# Reading an antibody interface: mutations against GD13993

The target is GD13993, from the melanogaster subgroup, possibly a single domain of it: MPTFEEIVEKAKNFKNLPSKEEFLEFYGYYKQATVGDCNIEEPEDEEKKARYNAWKSKAGLTAEDAKAYYIEVYKKYAPQYE

The starting antibody Fv is: VH: QVQLQQSGAEVKKPGESLKISCKGSGYDFTRYDIGWVRQMPGKGLEWMGIILPPIDTARYSPSFQGQVTISADKSISTAYMQWSSLKASDTAMYYCARRNFRRRGRRRSEPRYSGYIWGQGTMVTVSS VL: DIQMTQSPSTLSASVGDRVTITCRASQSINSRLAWYQQKPGKAPKLLIYQASTLQSGVPSRFSGSESGTEFTLTISSLQPDDFATYYCQQYYGLSGTFGQGTKLEIK

Folding the sequences together gives this model.
């Protein structure tokens, strides 16, 4: 079974950039996995606000669960971007 | 209060299709997974797989991969298990379950899991 | 794929006995281990979670312990109500596999 760290590296090397929505799915689980519950204030910038909301929406997941979700997101999109 | 309400008992014949349901209430269904557990008559508990509503993906135990379809409809907060062609060996009690969290809303970075909250079970009987 | 090996499969005991039931995980599971009691026709009842934390309302004669990948459920003084089947379940990383179960029977 590939590790979270291996999957993160593979996702960085996708042939094409994911859509904004797909990126936010990866981002939210990545931040929850590596930092934990969202610990910043809501930003004013719309792009930063989207990232904030994606991260905040994952509150309550343990690091191990967020890593598992990240891997499943990767599997969901990998056929399109490998 | 988190609750999982499962559909009623089913009596079917081999070869028939079936879809059973698990409706979640008292929480945001779109944010949490639902696991499925089989118990054949007189046998132990078997983990079948999980639906991950946040990402619209199912994950299966190897023994059940290709045997059933696990899905969800987020608009009605309901998870499903589906057979395209039932076998007599599918006769079992089927439970859905969601992980139970404790100590929410504090400065803690990681929730405490306290096992699962279980549905009441759906008995499926497949006989000729 | 995390496998849980539970033993014994059947245990005969008398009221008042101290009994132990063991589960072994095929890998480290970060204490993500629950113990359940199940009586015929009923859904499993949570006894212990996080390997050693007693669920609210469960009698203190039940306890859980952990050493590496081995987990133990102990009933310090068996009561008539404790004759049932017991399961361990790991809940590490979106997985929820069970041990094979231990049927605790009256001697």

The site combines a helical surface, where Y29, A68, Y69 and V73 lie among charged E64, D65, E72 and K76, with a loop running from A59 to T62. Antibody residues are labelled heavy or light, and all others belong to the target. Numbering is sequential along each chain.

All structures and binding effects here are computed and would need experimental confirmation. Each mutant is compared with the parent sequence, the best design so far.

## 1. Heavy F101->Y + heavy Y113->W

In CDR-H3, heavy F101 grazes G60, while heavy Y113 has no lasting target contact. At a quick pass, the pair seems neutral for predicted binding, and the parent stays. The new tyrosine only brushes G60 and L61, and the tryptophan remains unengaged, so these aromatic swaps apparently add little.

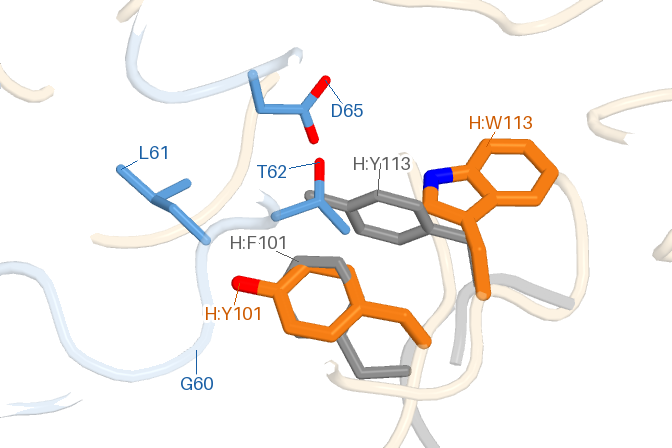
Heavy F101->Y + heavy Y113->W near G60, L61, T62 and D65, with old side chains gray, new ones orange and target residues blue. Dashes in these pictures mark polar contacts in a single prediction; the text goes by what most predictions agree on, which may be fewer bonds.

## 2. Heavy I55->R + heavy F101->L

Heavy I55, in CDR-H2, nestles against Y29, Y69, E72 and V73, and its backbone hydrogen-bonds to K76. Heavy F101 grazes G60. The consequence is that predicted binding worsens sharply. The mutant cannot be placed reliably. Putting a charge into a largely hydrophobic patch is the likelier cause, though the mutations are not separated.

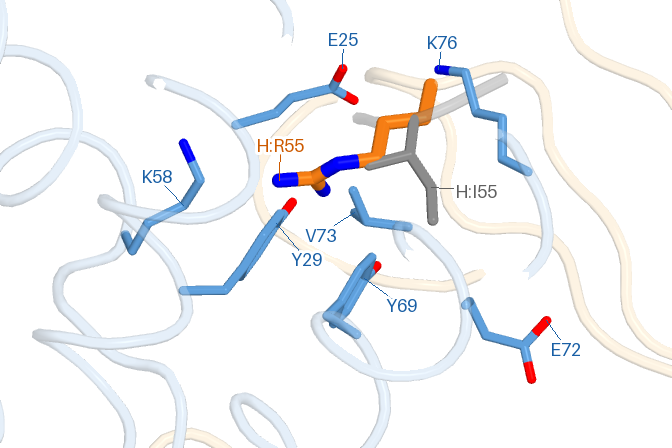
Heavy I55->R overlaid on the parent's pose, near Y29, Y69, E72, V73 and K76.

## 3. Heavy D33->R

Heavy D33, in CDR-H1, lightly touches Y69. Our model suggests that arginine here severely hinders recognition. No dependable binding geometry emerges, perhaps because the long, positive side chain has too little room beside Y69.

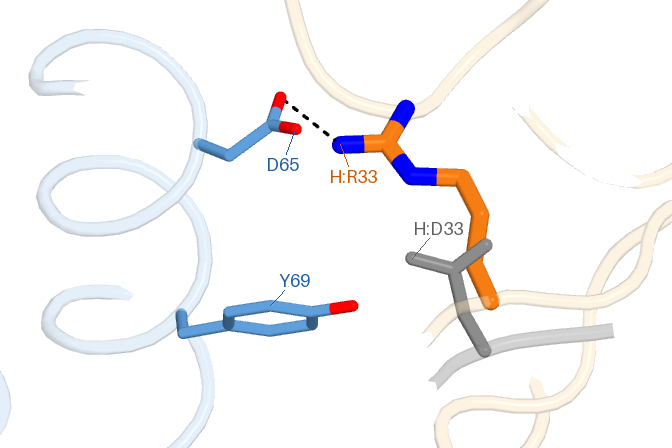
Heavy D33->R with D65 and Y69.

## 4. Heavy R31->Q + heavy G105->R

Heavy R31, in CDR-H1, hydrogen-bonds to the A59 backbone, while heavy G105, in CDR-H3, makes no steady contact. In summary, predicted binding moves upward, and this mutant becomes the parent.

The glutamine merely brushes S57, and the arginine stays unengaged. Elsewhere, heavy D33 settles against Y69 and light L94 against E72, while heavy L52 loses its Y69 packing. These shifts do not clearly explain the gain, and neither mutation can be credited alone.

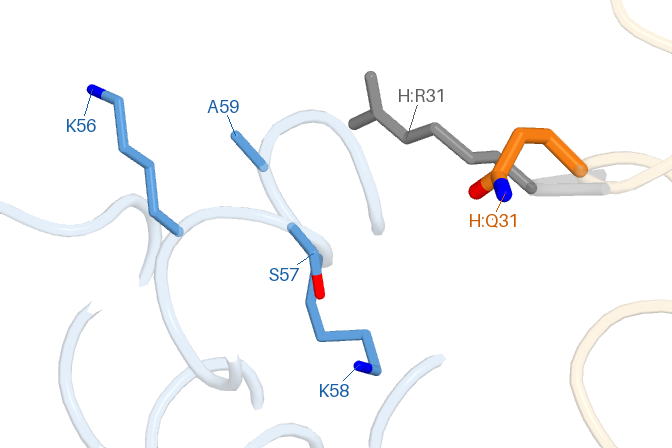
Heavy R31->Q with K56, S57, K58 and A59.

## 5. Heavy L52->R

Heavy L52, in CDR-H2, rests against E72. On a first look, the mutation seems to hurt predicted binding badly, and the complex becomes uncertain. Although arginine could in principle pair with E72, this position probably needs a compact, nonpolar side chain.

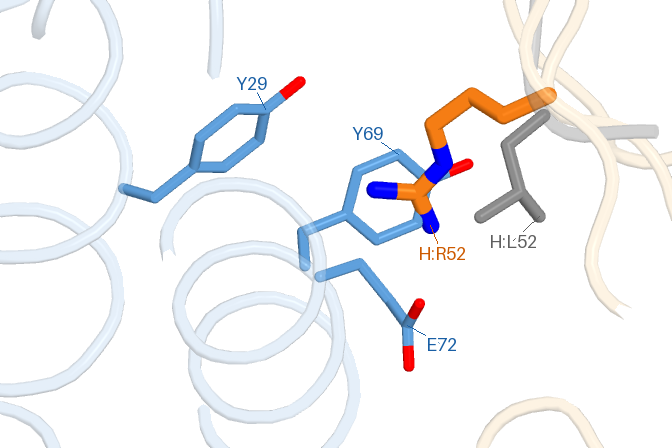
Heavy L52->R overlaid on the parent's pose, near Y29, Y69 and E72.

## 6. Light G93->A + light L94->P

In CDR-L3, light G93 skims E64, and light L94 lies against A68, Y69 and E72. For this pair, computed binding worsens greatly, with no trustworthy placement. Both mutations restrict the backbone, and proline also removes an amide hydrogen and leucine's reach, so either could disturb the loop.

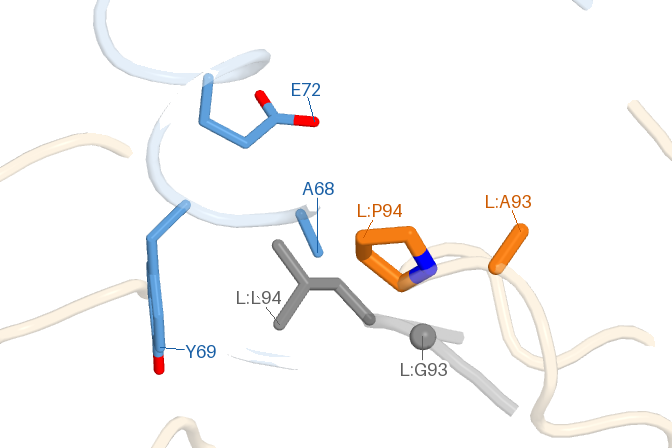
Light G93->A + light L94->P with A68, Y69 and E72.

## 7. Heavy D33->A + light Y92->F

Heavy D33 now both contacts and hydrogen-bonds to Y69, while light Y92, in CDR-L3, leans on E64. The model suggests that the pair enhances recognition, and both mutations enter the parent.

The alanine only grazes Y69, and the phenylalanine keeps the E64 contact. Heavy L52 regains Y69, while light L94 lets go of E72. Removing an acid near an acidic surface may help, as may a small side chain where arginine fared poorly, but the light-chain change could also contribute.

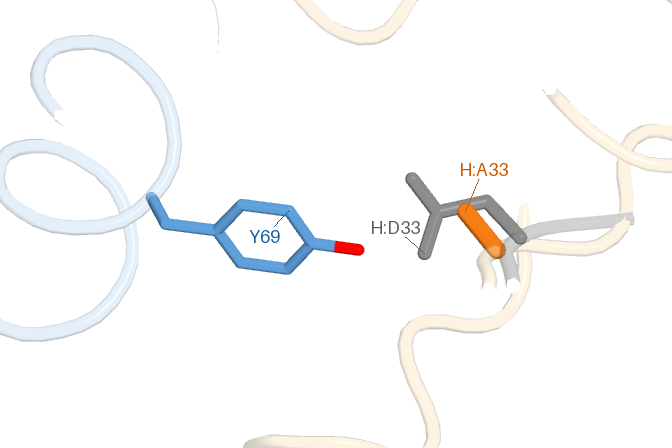
Heavy D33->A beside Y69.

## 8. Heavy R59->Y

Heavy R59, in CDR-H2, lies along E72 and forms a salt bridge with it, despite the like charge of nearby K75. In short, predicted binding goes steeply downward. The mutant has no reliable pose. Tyrosine cannot supply the ion pair, which appears to outweigh any repulsion from K75.

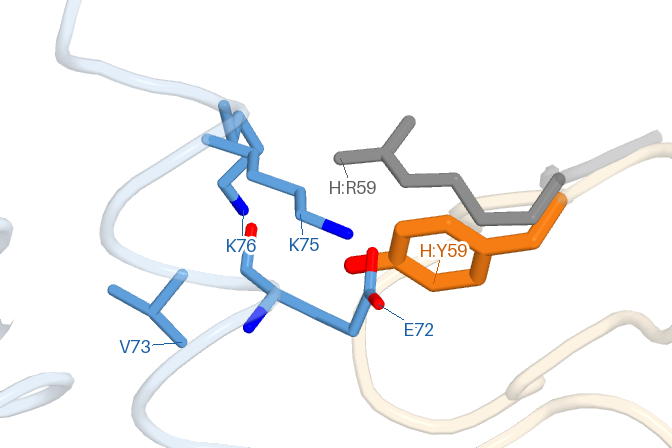
Heavy R59->Y overlaid on the parent's pose, near E72, V73, K75 and K76.

## 9. Heavy I55->S + heavy R103->Q

Heavy I55 occupies the patch around Y29, Y69 and V73. Heavy R103, in CDR-H3, skims D37, G60, L61 and T62. At a glance, the pair seems very harmful to predicted binding, and its placement is unresolved. Small, polar serine probably leaves the patch unfilled, though the lost heavy R103 charge may matter too.

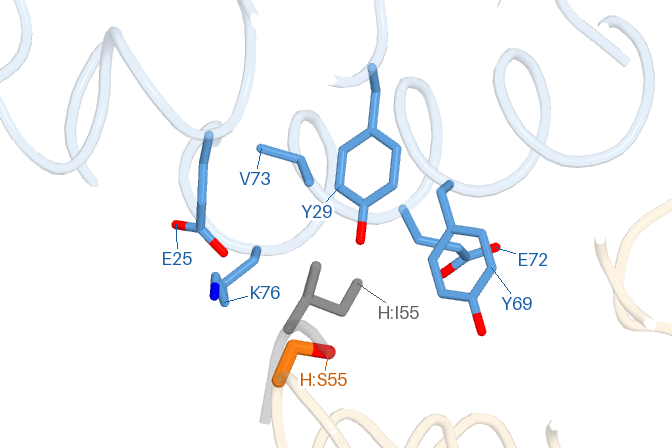
Heavy I55->S overlaid on the parent's pose, near Y29, Y69, E72, V73 and K76.

## 10. Heavy R99->N + light F92->K

Heavy R99, in CDR-H3, forms a salt bridge with D65, and light F92 rests on E64. With these mutations, modelled binding worsens substantially.

The asparagine loses steady contact, and the lysine barely reaches E64 despite its opposite charge. New packing of heavy R103 with T62 and light N30 with E64 does not compensate. Losing either the bridge or the ring could be responsible.

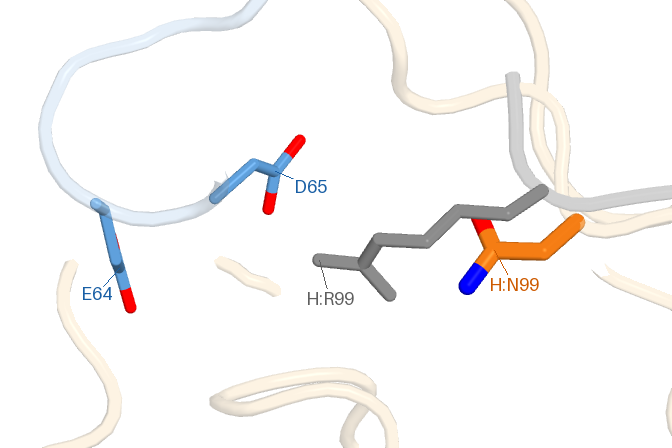
Heavy R99->N with E64 and D65.

## 11. Light G93->H

Light G93 sits in glancing contact with E64, D65 and A68. Our model suggests that histidine strongly hinders recognition, and it finds no convincing arrangement. As with the earlier mutant carrying alanine here, the loop may need glycine's small size or backbone freedom.

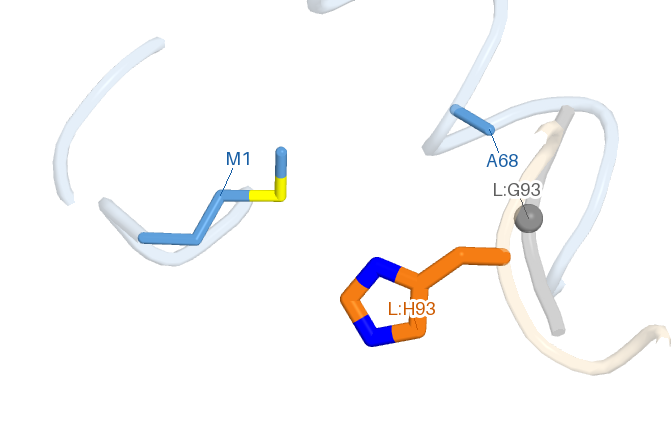
Light G93->H with M1 and A68.

## 12. Heavy T57->S + heavy R59->Y

Heavy T57, in CDR-H2, just reaches K76, and heavy R59 pairs with E72. The predicted direction for binding is sharply downward, with the pose again in doubt. The tyrosine alone has a similar effect, so we learn only that serine does not rescue it.

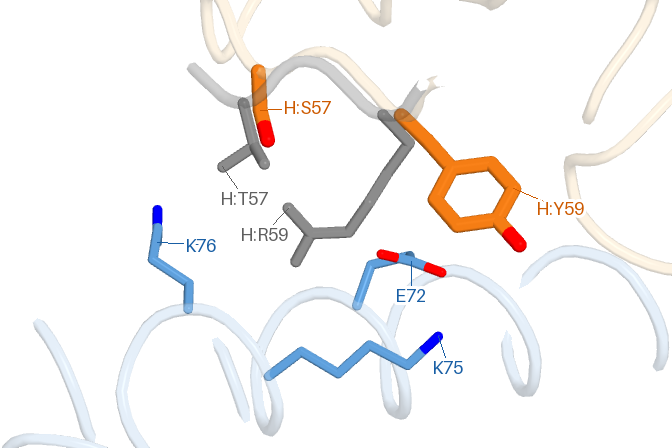
Heavy T57->S + heavy R59->Y overlaid on the parent's pose, near E72, K75 and K76.

## 13. Heavy F101->L + light N30->F

In the current parent, heavy F101 lies against G60 and L61, and light N30, in CDR-L1, hydrogen-bonds to E64. A quick assessment predicts much weaker binding. The leucine only brushes T62 and D65, and the phenylalanine finds no steady partner. Both original interactions disappear, and either loss may contribute.

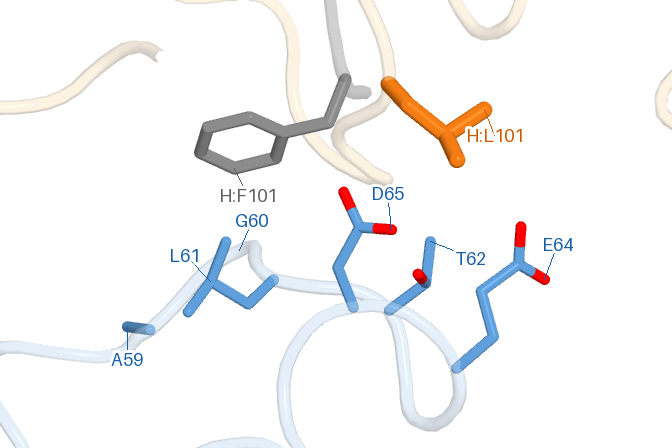
Heavy F101->L near A59, G60, L61, T62, E64 and D65.

## 14. Light L94->I

Light L94 fits against A68 and Y69. With its isomer in place, predicted binding worsens. The isoleucine contacts E72 instead, heavy F101 moves against Y69, and heavy R99 loses its bridge to D65. Branching closer to the backbone seems to shift the interface, so shape matters as well as hydrophobicity.

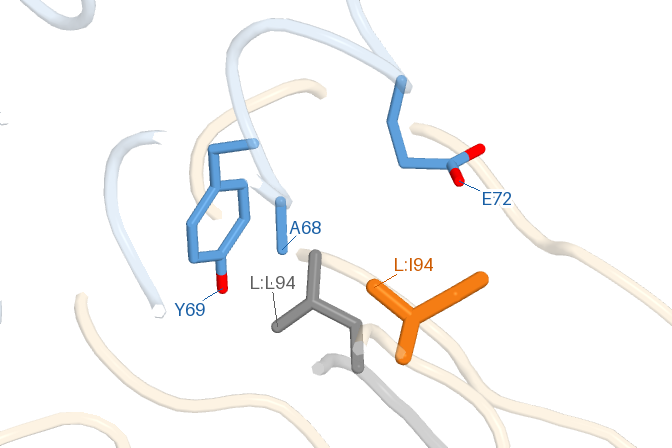
Light L94->I with A68, Y69 and E72.

## 15. Heavy I55->K

Heavy I55 contacts Y29, Y69, E72 and V73, with its backbone bonded to K76. The model suggests that lysine greatly hinders recognition, leaving no credible pose. This single mutation supports the reading of the arginine and serine mutants: the patch seems to want nonpolar bulk.

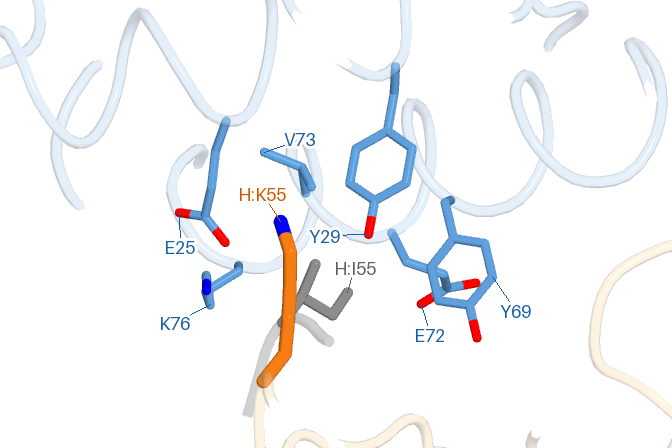
Heavy I55->K overlaid on the parent's pose, near Y29, Y69, E72, V73 and K76.

## 16. Heavy R59->Y + light L94->W

Heavy R59 bridges to E72, and light L94 covers A68 and Y69. In sum, computed binding falls steeply, and the placement is unreliable. Tryptophan may be too bulky, but the tyrosine is enough to account for the result.

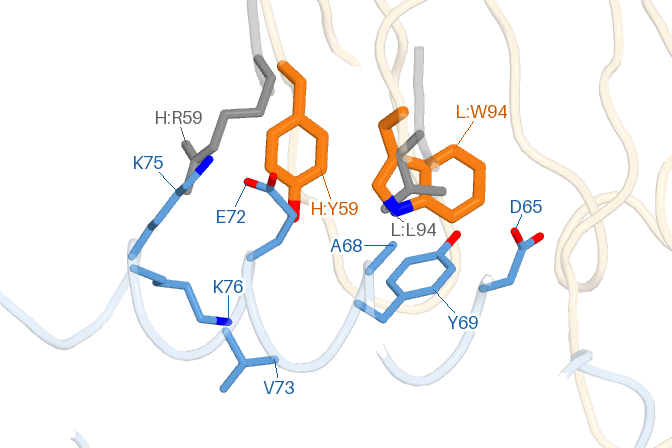
Heavy R59->Y + light L94->W overlaid on the parent's pose, near A68, Y69, E72 and K75.

## 17. Heavy F101->R

Heavy F101 rests against the target loop at G60 and L61. On inspection, arginine seems to help predicted binding, and this mutant becomes the parent.

The arginine keeps those contacts, adds K58, and hydrogen-bonds to the backbones of S57 and A59. Heavy R102 gains a salt bridge with D37 and a hydrogen bond to the L61 backbone. The light G93 backbone bonds to D65, although light N30 loses its bond to E64. Arginine probably suits this spot because its stem can pack while its tip reaches backbone carbonyls, which the tyrosine and leucine mutants do not engage.

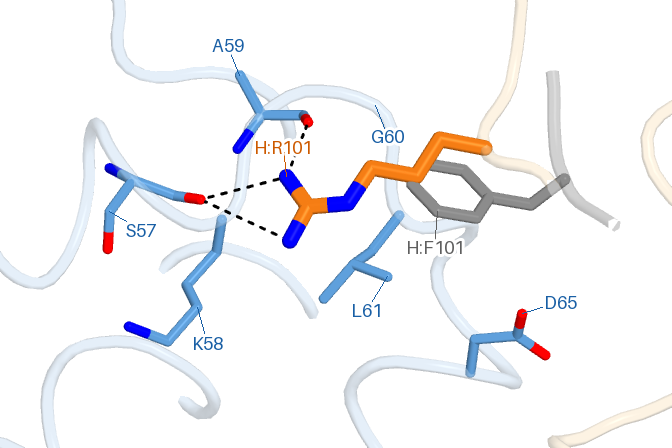
Heavy F101->R with S57, K58, A59, G60, L61 and D65.

## What the target wants from a binder

The best design carries heavy R31->Q + heavy D33->A + heavy F101->R + heavy G105->R + light Y92->F. It is predicted to bind far better than the start, with a confidently modelled interface.

Its sequence is: VH: QVQLQQSGAEVKKPGESLKISCKGSGYDFTQYAIGWVRQMPGKGLEWMGIILPPIDTARYSPSFQGQVTISADKSISTAYMQWSSLKASDTAMYYCARRNRRRRRRRRSEPRYSGYIWGQGTMVTVSS VL: DIQMTQSPSTLSASVGDRVTITCRASQSINSRLAWYQQKPGKAPKLLIYQASTLQSGVPSRFSGSESGTEFTLTISSLQPDDFATYYCQQYFGLSGTFGQGTKLEIK

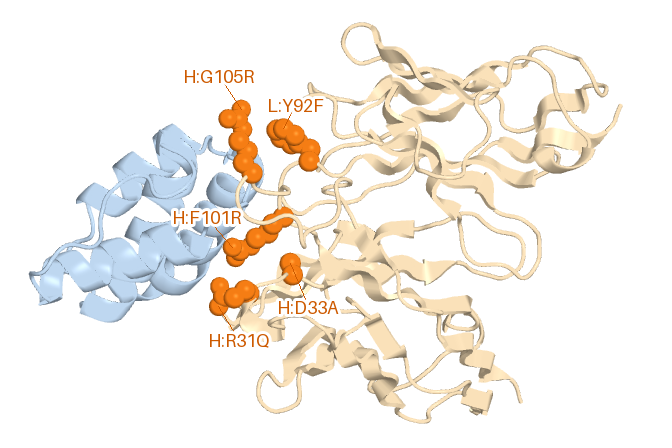
The whole final complex, with the target pale blue, the binder pale orange and side chains that differ from the start as orange spheres.

The predictions favor a nonpolar core around Y69, built from heavy L52, heavy P54, heavy I55 and light L94. Around it, they favor arginines facing the target's acids: heavy R59 at E72, heavy R99 at D65, heavy R102 at D37 and light R32 at E64. The backbone from S57 to L61 takes hydrogen bonds from heavy R101 and heavy R102. Light 93 appears to need glycine, while a small residue at heavy 33 and an aromatic ring at light 92 fit well.

The predictions argue against charged or small polar residues at heavy 55, arginine at heavy 33 or heavy 52, loss of the E72 and D65 salt bridges, and reshaping light G93 or light L94. Although the site is rich in acids, added positive charge is favored only where it has room and spares the nonpolar core.